Biochemist: Our target is a hydrophobin from the oyster mushroom Pleurotus ostreatus, listed as unclassified hydrophobin 5. Its sequence is: TPTIVARTGGSGSSCPTTDIKCCSHVGTFSEVQGYIDDDTKVKLIPALLGLLGATIDVVLGVVLGVTCSSISVGSSCSATTVCCENVVFNGLINVGCTAIDIL

The starting binder is an antibody Fv: VH: EVQLVQSGAEVKKPGASVKVSCKASGYNVSESYMHWVRQAPGQGLEWIGYILQRIDLITYARKFQGRVTMTADTSTSTVYMELSSLRSEDTAVYYCARSDLISPGIFDYWGQGTLVTVSS VL: DVQVTQSPSSLSASVGDRVTITCRSSQSLLDDDGENDLSWYLHKPGKAPQLLIYEASTRASGVPDRFSGSGSGTDFTLTISSLQPEDFATYYCQQDDSYPLTFGQGTKVEIK

A model of the two together, with the target as the first chain:
Amino acid sequence: TPTIVARTGGSGSSCPTTDIKCCSHVGTFSEVQGYIDDDTKVKLIPALLGLLGATIDVVLGVVLGVTCSSISVGSSCSATTVCCENVVFNGLINVGCTAIDIL
Amino acid sequence: EVQLVQSGAEVKKPGASVKVSCKASGYNVSESYMHWVRQAPGQGLEWIGYILQRIDLITYARKFQGRVTMTADTSTSTVYMELSSLRSEDTAVYYCARSDLISPGIFDYWGQGTLVTVSS
Amino acid sequence: DVQVTQSPSSLSASVGDRVTITCRSSQSLLDDDGENDLSWYLHKPGKAPQLLIYEASTRASGVPDRFSGSGSGTDFTLTISSLQPEDFATYYCQQDDSYPLTFGQGTKVEIK
């Protein structure tokens, strides 16, 4: 089974700076799965089920961030700026992401 | 109770295709992995690939890439594996095997097997 | 690809004997959750394979207590504590740490 590395994030309009990411691809699993290799996709499902404590329907509805980088002071994001509640696979996949405006 | 019932034996000529079915009962076939594994005469078990219908997640072992297609029909609870461009070395018993979402690589239920014979 | 290799390839034993089969992996099967991604199956000709052990040491439902699994990392063992006539079969280990999923070459257990 995949290792789950969970990180706490902000809610509502508040987002800790460590949870702010610039992601090239943001969406549900079905929307972003083409940017995730097959080995990771197989391991992602059980990781999300464990992380979210939920049914497959809930897992499929969660918003993911893929190909993300942290935003440093003074930088801008040419892709999508998101606040993500958790990460799995040492930050490879960002989980529970909401598009935000910063800077 | 979970059961997997496969279609009957097939005899094919080289170059043809075969489509083996696996009908599942006792669970929702779209929400579990269905794997295919084969055993050629005198050989061990060889993994072919899987399908998870709910999210259209399909993976094939590299050896079979380009020749195998897996599909599912949730209305009949049946998964299919089609192998094309058959060769004599494709003669084998083909098994479908289920795994759940938490343990995707552990095959807890297996079909009875389908013998596919490829001969000229 | 991860290779798993079984030893021995075959063996002959009497009813009541203790039988030990080993499985060695080309890389560690210990995943990030601390589980060993190794399963054991029993296969008789003309029958579907049957899951015996998963996660190296957990017995599947309905599997008799005489079957046990042990080991971690790269070295794993299936033990049959007291061989019964119905245990004549070929046994396979299988890793699910990485894809493609791979099986050992099998160990044929013959009853004398």
């Amino acid at each position: 089974t995949p290792t789950i590395v969970a990180r706490t994030g902000g809610s509502g309009s508040s987002c800790p700076t460590t949870d702010i990411k610039c992601c090239s691809h943001v969406g549900t699993f079905s929307e972003v799965q083409g940017y995730i290799d097959d080995d990771t996709k197989v391991k992602l499902i059980p990781a999300l089920l464990g992380l979210l404590g939920a049914t497959i329907d809930v897992v499929l509805g969660v918003v993911l961030g893929v190909t993300c980088s942290s935003i440093s002071v003074g930088s801008s994001c040419s892709a999508t700026t998101v606040c993500c509640e958790n990460v799995v696979f040492n930050g490879l996949i960002n989980v529970g992401c909401t598009a935000i405006d910063i800077l | 109770e979970v059961q997997l019932v496969q279609s009957g034996a097939e005899v094919k000529k080289p170059g043809a295709s075969v489509k083996v079915s696996c009908k599942a009962s006792g669970y929702n076939v779209s929400e579990s992995y269905m794997h295919w594994v084969r055993q050629a005469p005198g050989q061990g078990l060889e993994w072919i690939g899987y399908i998870l219908q709910r999210i259209d997640l399909i993976t094939y072992a590299r050896k079979f890439q380009g020749r195998v297609t897996m599909t599912a029909d949730t209305s009949t609870s049946t998964v299919y594996m089609e192998l094309s461009s058959l060769r004599s070395e494709d003669t084998a018993v083909y098994y479908c095997a289920r795994s759940d979402l938490i343990s995707p690589g552990i095959f807890d239920y297996w079909g009875q097997g389908t013998l596919v014979t490829v001969s000229s | 690809d991860v290779q798993v290799t079984q030893s021995p390839s075959s063996l002959s034993a009497s009813v009541g004997d203790r039988v030990t089969i080993t499985c060695r992996s080309s890389q560690s099967l210990l995943d990030d959750d601390g589980e060993n991604d190794l399963s054991w199956y029993l296969h008789k000709p003309g029958k579907a394979p049957q899951l015996l052990i998963y996660e190296a040491s957990t017995r599947a439902s309905g599997v008799p207590d005489r079957f046990s699994g042990s080991g971690s990392g790269t070295d794993f063992t299936l033990t049959i504590s007291s061989l019964q006539p119905e245990d004549f079969a070929t046994y396979y280990c299988q890793q699910d740490d990485s894809y493609p999923l791979t099986f050992g070459q099998g160990t044929k257990v013959e009853i004398k």

Where does it sit?

Structural biologist: On a mostly helical surface, where hydrophobic side chains such as Phe29, Val42, Ile45, Ile56 and Leu60 lie among charged ones. Every structure and binding effect we discuss is inferred by computation, not observed. Binder residues carry H: or L: for the heavy or light chain, target residues have no prefix, and numbering runs sequentially along each chain.

Biochemist: Does binding survive H:Leu57→Ile/L:Asp33→Lys intact?

Structural biologist: No, it is predicted to weaken against the parent, meaning the best design so far. In CDR-H2, residue H:57 trades contact with Lys41 for Phe29. In CDR-L1, the lysine loses the aspartate's hydrogen bond to Thr1, and elsewhere H:Leu101 leaves Leu49. Either mutation could be responsible, and the starting design remains the parent.

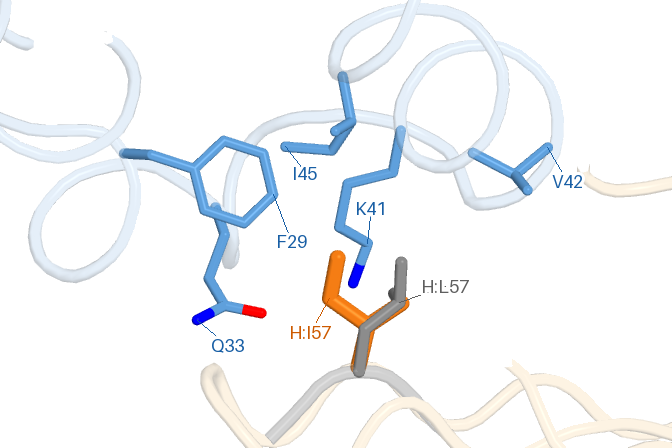
H:Leu57→Ile near Phe29 and Lys41, with the old side chain gray, the new one orange and target residues blue. In every panel, a dashed line is a polar contact in that particular model; the text counts only contacts that most of the models share.

Biochemist: What consequence does H:Tyr33→Phe/H:Asp56→Lys/L:Tyr99→Glu have for binding?

Structural biologist: Predicted binding becomes weaker. H:Phe33 settles against Val42, while H:Lys56 loses a faint contact with Gln33. In CDR-L3, the tyrosine that lay against Asp39 and Val42 gives way to a glutamate. It makes a backbone hydrogen bond to Asp39, but also brings like charges together, a plausible cost.

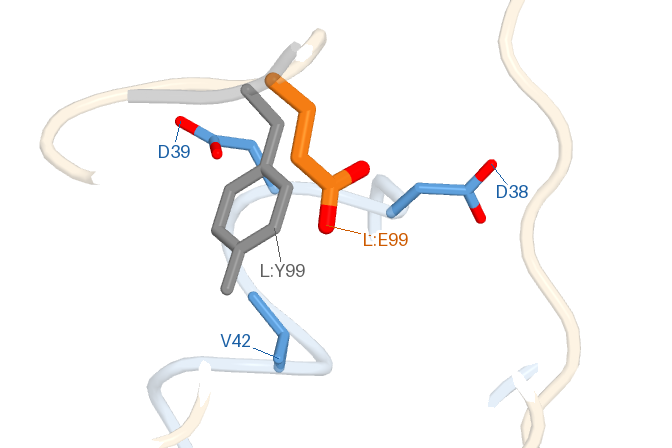
L:Tyr99→Glu beside Asp38, Asp39 and Val42.

Biochemist: Tell me whether H:Tyr50→Ile/H:Leu57→Ile raises, lowers or preserves binding.

Structural biologist: It roughly preserves it in the predictions, so the parent stays. The smaller H:Ile50 only grazes Val42, while H:Ile57 leaves Lys41 for Phe29 and Val42. One CDR-H2 side chain may be covering what the other gives up.

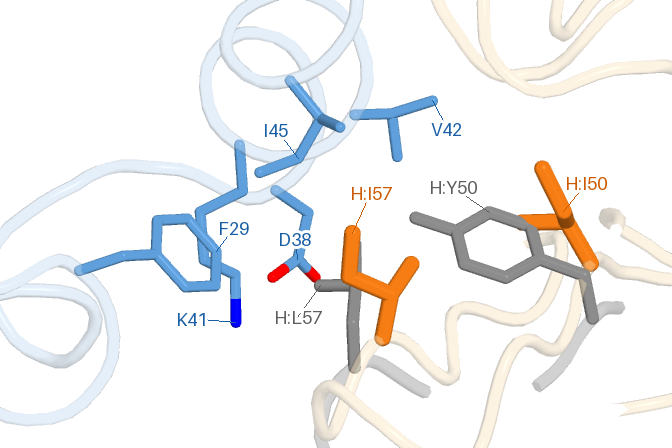
H:Tyr50→Ile and H:Leu57→Ile with Phe29, Lys41 and Val42.

Biochemist: Does binding hold up under H:Thr59→Val/H:Pro104→Ala/L:Asp33→Ser?

Structural biologist: No, modelled binding weakens. The CDR-H3 proline rests on Val42, whereas alanine merely brushes Pro46. H:Val59 loses a light touch on Asp38, L:Ser33 lets go of Thr1, and H:Leu101 parts from Ile45. All three mutations remove something, so I cannot single one out.

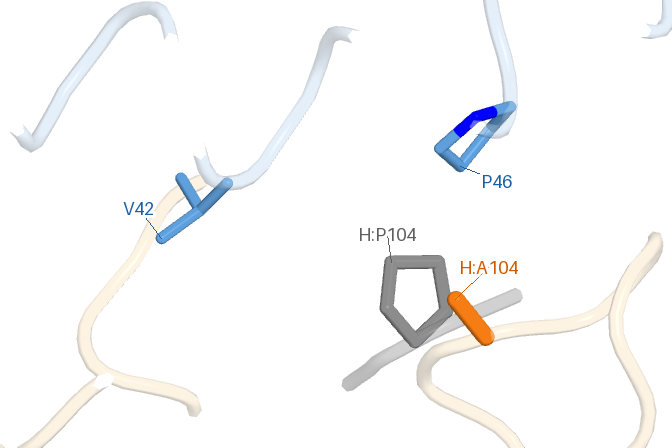
H:Pro104→Ala beside Val42 and Pro46.

Biochemist: What does H:Tyr50→Phe/L:Asp37→His do to binding?

Structural biologist: Little; predicted binding is about unchanged. Phenylalanine meets Val42 as tyrosine does, suggesting the hydroxyl is dispensable, and neither residue at L:37 steadily engages the target. H:Arg54 gains Ile56, while H:Ile55 loses its backbone hydrogen bond to Gln33. Neither mutation is kept.

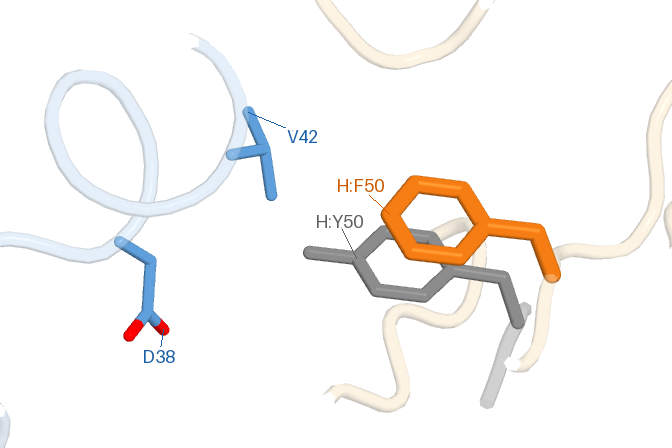
H:Tyr50→Phe near Asp38 and Val42.

Biochemist: Does H:Glu31→Phe/L:Asp37→Tyr raise, lower or preserve binding?

Structural biologist: It lowers predicted binding. In CDR-H1, phenylalanine keeps the contact with Ile56 and removes a negative charge near Asp57, while L:Tyr37 just reaches Lys43. L:Asp97 even gains a salt bridge to Lys43. H:Ile55 loses its bond to Gln33, but it does so in the previous variant too, so the contacts don't explain this result.

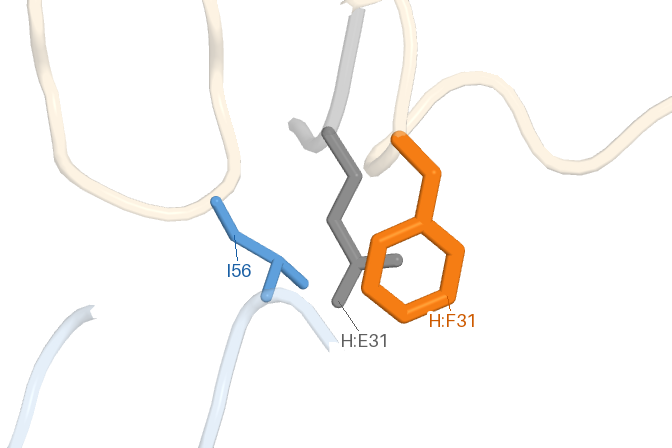
H:Glu31→Phe beside Ile56.

Biochemist: Does binding come through H:Ile55→Leu/H:Leu101→Phe intact?

Structural biologist: No, it is expected to weaken. In CDR-H2, H:Leu55 retains Phe29, Ile45, Leu60 and the backbone bond to Gln33. In CDR-H3, H:Phe101 keeps Ile45 and Ile56 but loses Leu49. Both positions stay hydrophobic, so the difference may lie in shape.

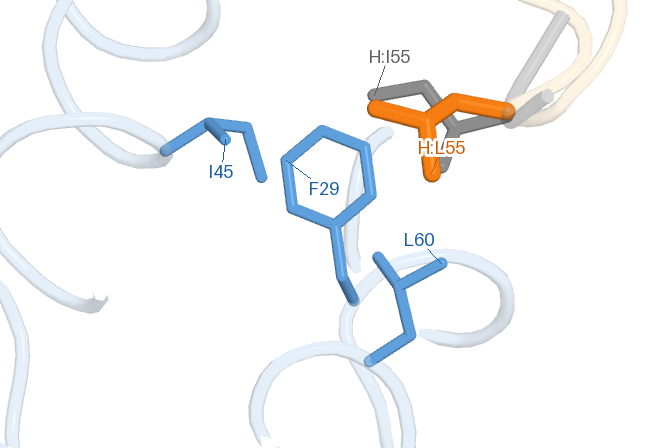
H:Ile55→Leu among Phe29, Ile45 and Leu60.

Biochemist: What follows from H:Arg54→Tyr/L:Asp31→Gly/L:Asp37→Ser?

Structural biologist: Computed binding becomes weaker. The CDR-H2 arginine lies against Leu60 and forms a salt bridge with Asp57. Tyrosine keeps Leu60, adds Ile56 and hydrogen-bonds to Asp57, but cannot pair with its charge. L:Gly31 also drops a hydrogen bond to the Thr1 backbone, while L:37 still has no stable partner. Either loss could matter.

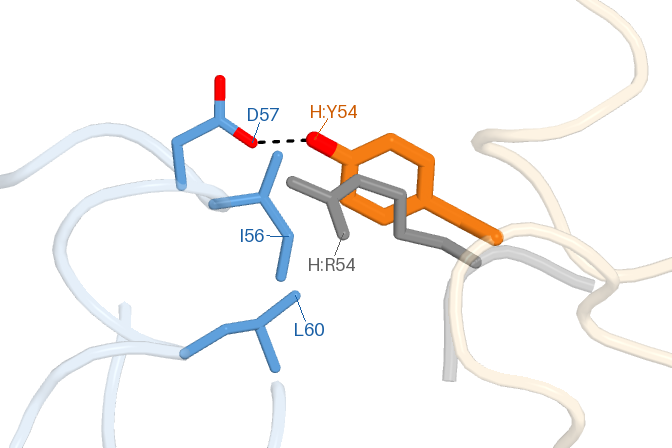
H:Arg54→Tyr with Ile56, Asp57 and Leu60.

Biochemist: Is binding raised, lowered or preserved by H:Tyr50→Met/H:Leu101→Phe?

Structural biologist: Roughly preserved, by prediction, so the starting design is still the parent. Methionine maintains contact with Val42. H:Phe101 holds only Ile56, giving up Ile45 and Leu49, and H:Ile102 also leaves Leu49. New contacts from H:Ile55 to Ser30 and H:Leu57 to Phe29 may compensate.

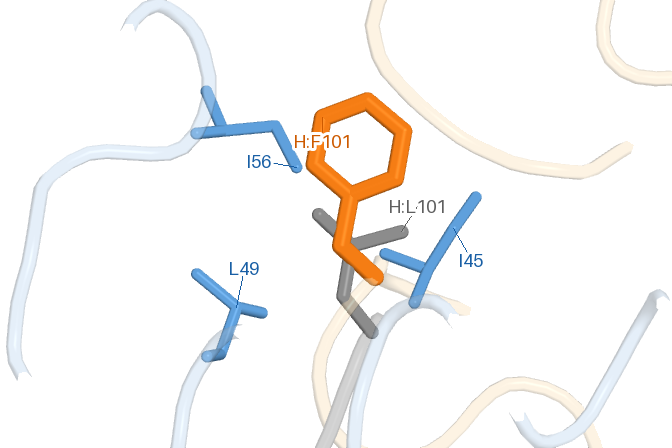
H:Leu101→Phe near Ile45, Leu49 and Ile56.

Biochemist: Does binding survive H:Leu57→Met/H:Ile102→Leu intact?

Structural biologist: Yes, and it is predicted to improve, making this variant the parent. Where leucine meets only Lys41, H:Met57 also reaches Phe29 and Ile45; a long, flexible side chain may follow this hydrophobic surface more closely. In CDR-H3, H:Leu102 keeps Leu49 and adds Pro46. H:Arg54 and H:Ile55 both gain Ile56 as well. The credit belongs to the two mutations jointly.

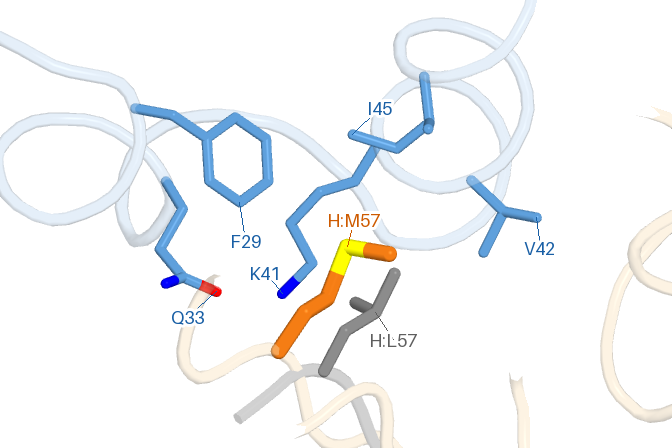
H:Leu57→Met among Phe29, Lys41 and Ile45.

Biochemist: What consequence does H:Arg54→Asn/H:Asp56→Glu/H:Leu101→Tyr have?

Structural biologist: Predicted binding becomes weaker than the new parent's. The short, neutral asparagine loses the Asp57 salt bridge and Ile56, and hardly reaches Leu60. H:Glu56 lacks the backbone bond that aspartate makes to Gln33 in this parent, and H:Tyr101 loses Leu49. With H:Ile55 also leaving Ile45 and Ile56, both charge pairing and hydrophobic coverage appear to suffer.

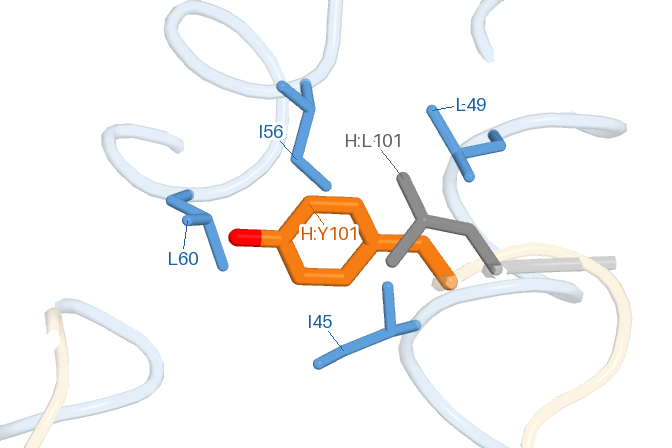
H:Leu101→Tyr with Ile45, Leu49, Ile56 and Leu60.

Biochemist: Tell me whether H:Arg54→Gly/L:Ser98→Arg raises, lowers or preserves binding.

Structural biologist: It lowers it in the model. Glycine has no side chain to replace the arginine's contacts with Ile56, Asp57 and Leu60. You might expect L:Arg98 to pair with Asp39, but it only skims that residue, as serine does. The loss at H:54 seems the likelier cause, though it isn't isolated.

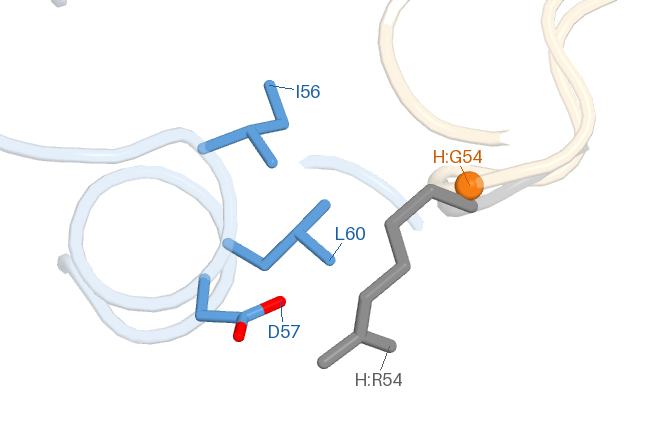
H:Arg54→Gly beside Ile56, Asp57 and Leu60.

Biochemist: Does binding hold up under H:Tyr50→Trp/L:Ser98→Tyr?

Structural biologist: No, it is predicted to weaken greatly. In the parent, H:Tyr50 rests against Val42 and L:Ser98 lightly touches Asp39. The variant cannot be placed reliably on the target, so I have no new contacts to describe. Both replacements are bulkier, but crowding is only a guess.

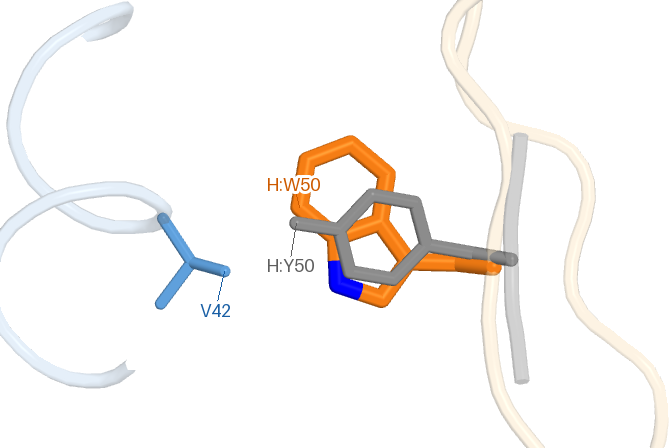
H:Tyr50→Trp shown with Val42.

Biochemist: What does H:Tyr33→Phe/H:Ile55→Ala do to binding?

Structural biologist: Predicted binding becomes stronger, and both mutations carry forward. In CDR-H1, tyrosine only grazes Val42 and Ile45, whereas phenylalanine sits against Val42, which H:Met57 now reaches too. H:Ala55 gives up Ile45 and Ile56, keeps Phe29 and Leu60, and restores the backbone bond to Gln33. Perhaps the loops seat better. H:Phe33 also appears in an earlier variant that fares worse, so it is no guarantee by itself.

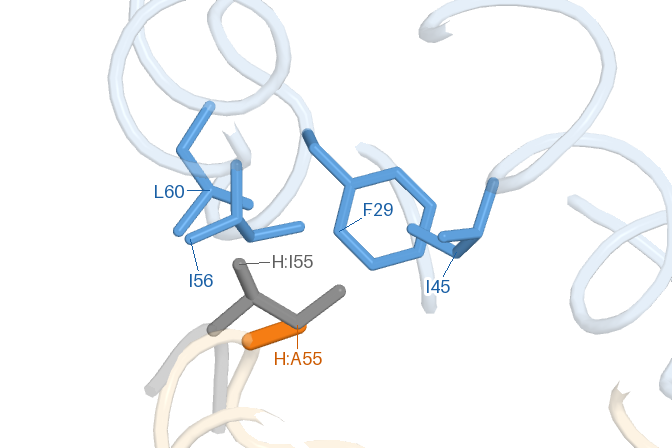
H:Ile55→Ala among Phe29, Ile45, Ile56 and Leu60.

Biochemist: Does H:Ala55→Phe/L:Asp97→Asn/L:Tyr99→Leu raise, lower or preserve binding?

Structural biologist: It raises predicted binding, and this variant becomes the parent. H:Phe55 retains alanine's contacts and adds Ile45, Ile56 and Val59, so the ring plausibly buries more hydrophobic surface. L:Asn97 sheds a charge while keeping the backbone hydrogen bond to Lys43. L:Leu99 leaves Val42 to lie against Asp38 and Asp39, preserving its backbone bond to Asp39. The ring is an attractive explanation, but the three mutations come together.

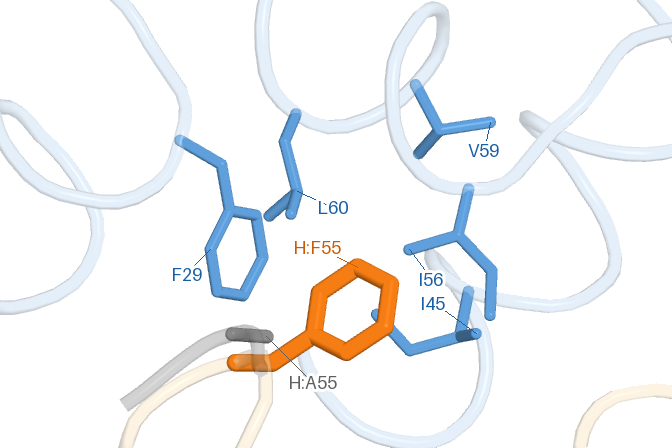
H:Ala55→Phe with Phe29, Ile45, Ile56, Val59 and Leu60.

Biochemist: Does binding come through H:Glu31→Arg/L:Ser98→Asp/L:Leu99→Tyr intact?

Structural biologist: No, computed binding weakens. H:Arg31 touches Ile56 as glutamate does, without forming a salt bridge to Asp57. L:Tyr99 returns to Val42 and keeps the backbone bond, but loses leucine's close fit with Asp38 and Asp39. L:Asp98 puts a negative charge where neutral serine skims Asp39, so repulsion may contribute.

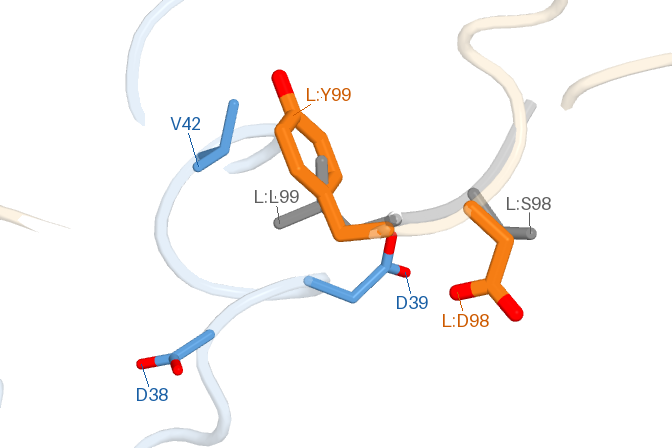
L:Ser98→Asp and L:Leu99→Tyr near Asp38, Asp39 and Val42.

Biochemist: What consequence does H:Thr59→His/L:Asp32→Phe have?

Structural biologist: Essentially none; predicted binding is about the same, and the parent stays. Threonine already rests on Asp38, and histidine adds a hydrogen bond to it. L:Phe32 turns a glancing contact with Phe89, in a target loop, into a closer one. However, H:Phe33 loses Val42, which may offset those gains.

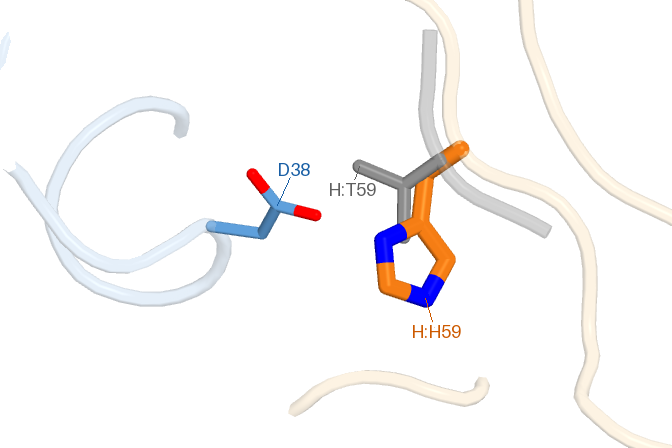
H:Thr59→His beside Asp38.

Biochemist: Which design is best overall?

Structural biologist: The one carrying H:Tyr33→Phe/H:Ile55→Phe/H:Leu57→Met/H:Ile102→Leu/L:Asp97→Asn/L:Tyr99→Leu. It is predicted to bind far better than the starting design, and its interface is modelled with confidence. Its sequence is: VH: EVQLVQSGAEVKKPGASVKVSCKASGYNVSESFMHWVRQAPGQGLEWIGYILQRFDMITYARKFQGRVTMTADTSTSTVYMELSSLRSEDTAVYYCARSDLLSPGIFDYWGQGTLVTVSS VL: DVQVTQSPSSLSASVGDRVTITCRSSQSLLDDDGENDLSWYLHKPGKAPQLLIYEASTRASGVPDRFSGSGSGTDFTLTISSLQPEDFATYYCQQDNSLPLTFGQGTKVEIK

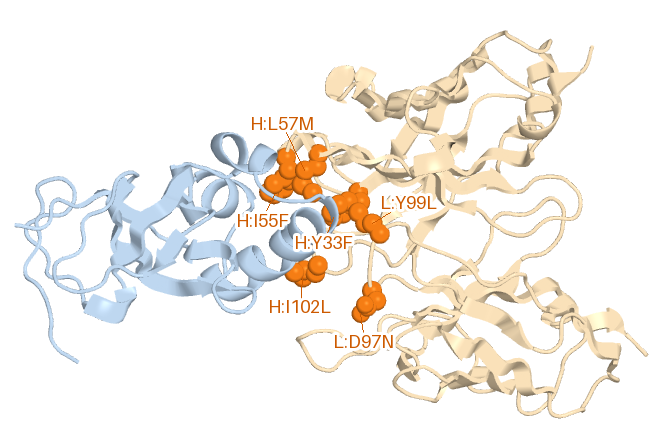
The whole final complex, with the target pale blue, the binder pale orange and side chains that differ from the start as orange spheres.

Biochemist: So what does this target want from a binder?

Structural biologist: The predictions favor hydrophobic coverage of its helices, mainly by the heavy chain. An aromatic H:Phe55 spans Phe29, Ile45, Ile56, Val59 and Leu60, beside a flexible H:Met57. Leucines at H:101 and H:102 cover the area around Leu49, while H:Phe33, H:Tyr50 and H:Pro104 gather around Val42. Among polar contacts, they favor arginine at H:54 opposite Asp57, backbone hydrogen bonds to Gln33, Asp39 and Lys43, and neutral side chains from L:97 to L:99, with a small one at L:98.

They argue against acidic residues beside Asp39, against replacing H:Arg54, H:Glu31 or H:Pro104, and above all against tryptophan at H:50 combined with tyrosine at L:98, although H:50 appears to tolerate isoleucine, phenylalanine and methionine. No variant with an aromatic ring at H:101 improves on its parent. Because every variant combines mutations, each preference at a single position remains an inference.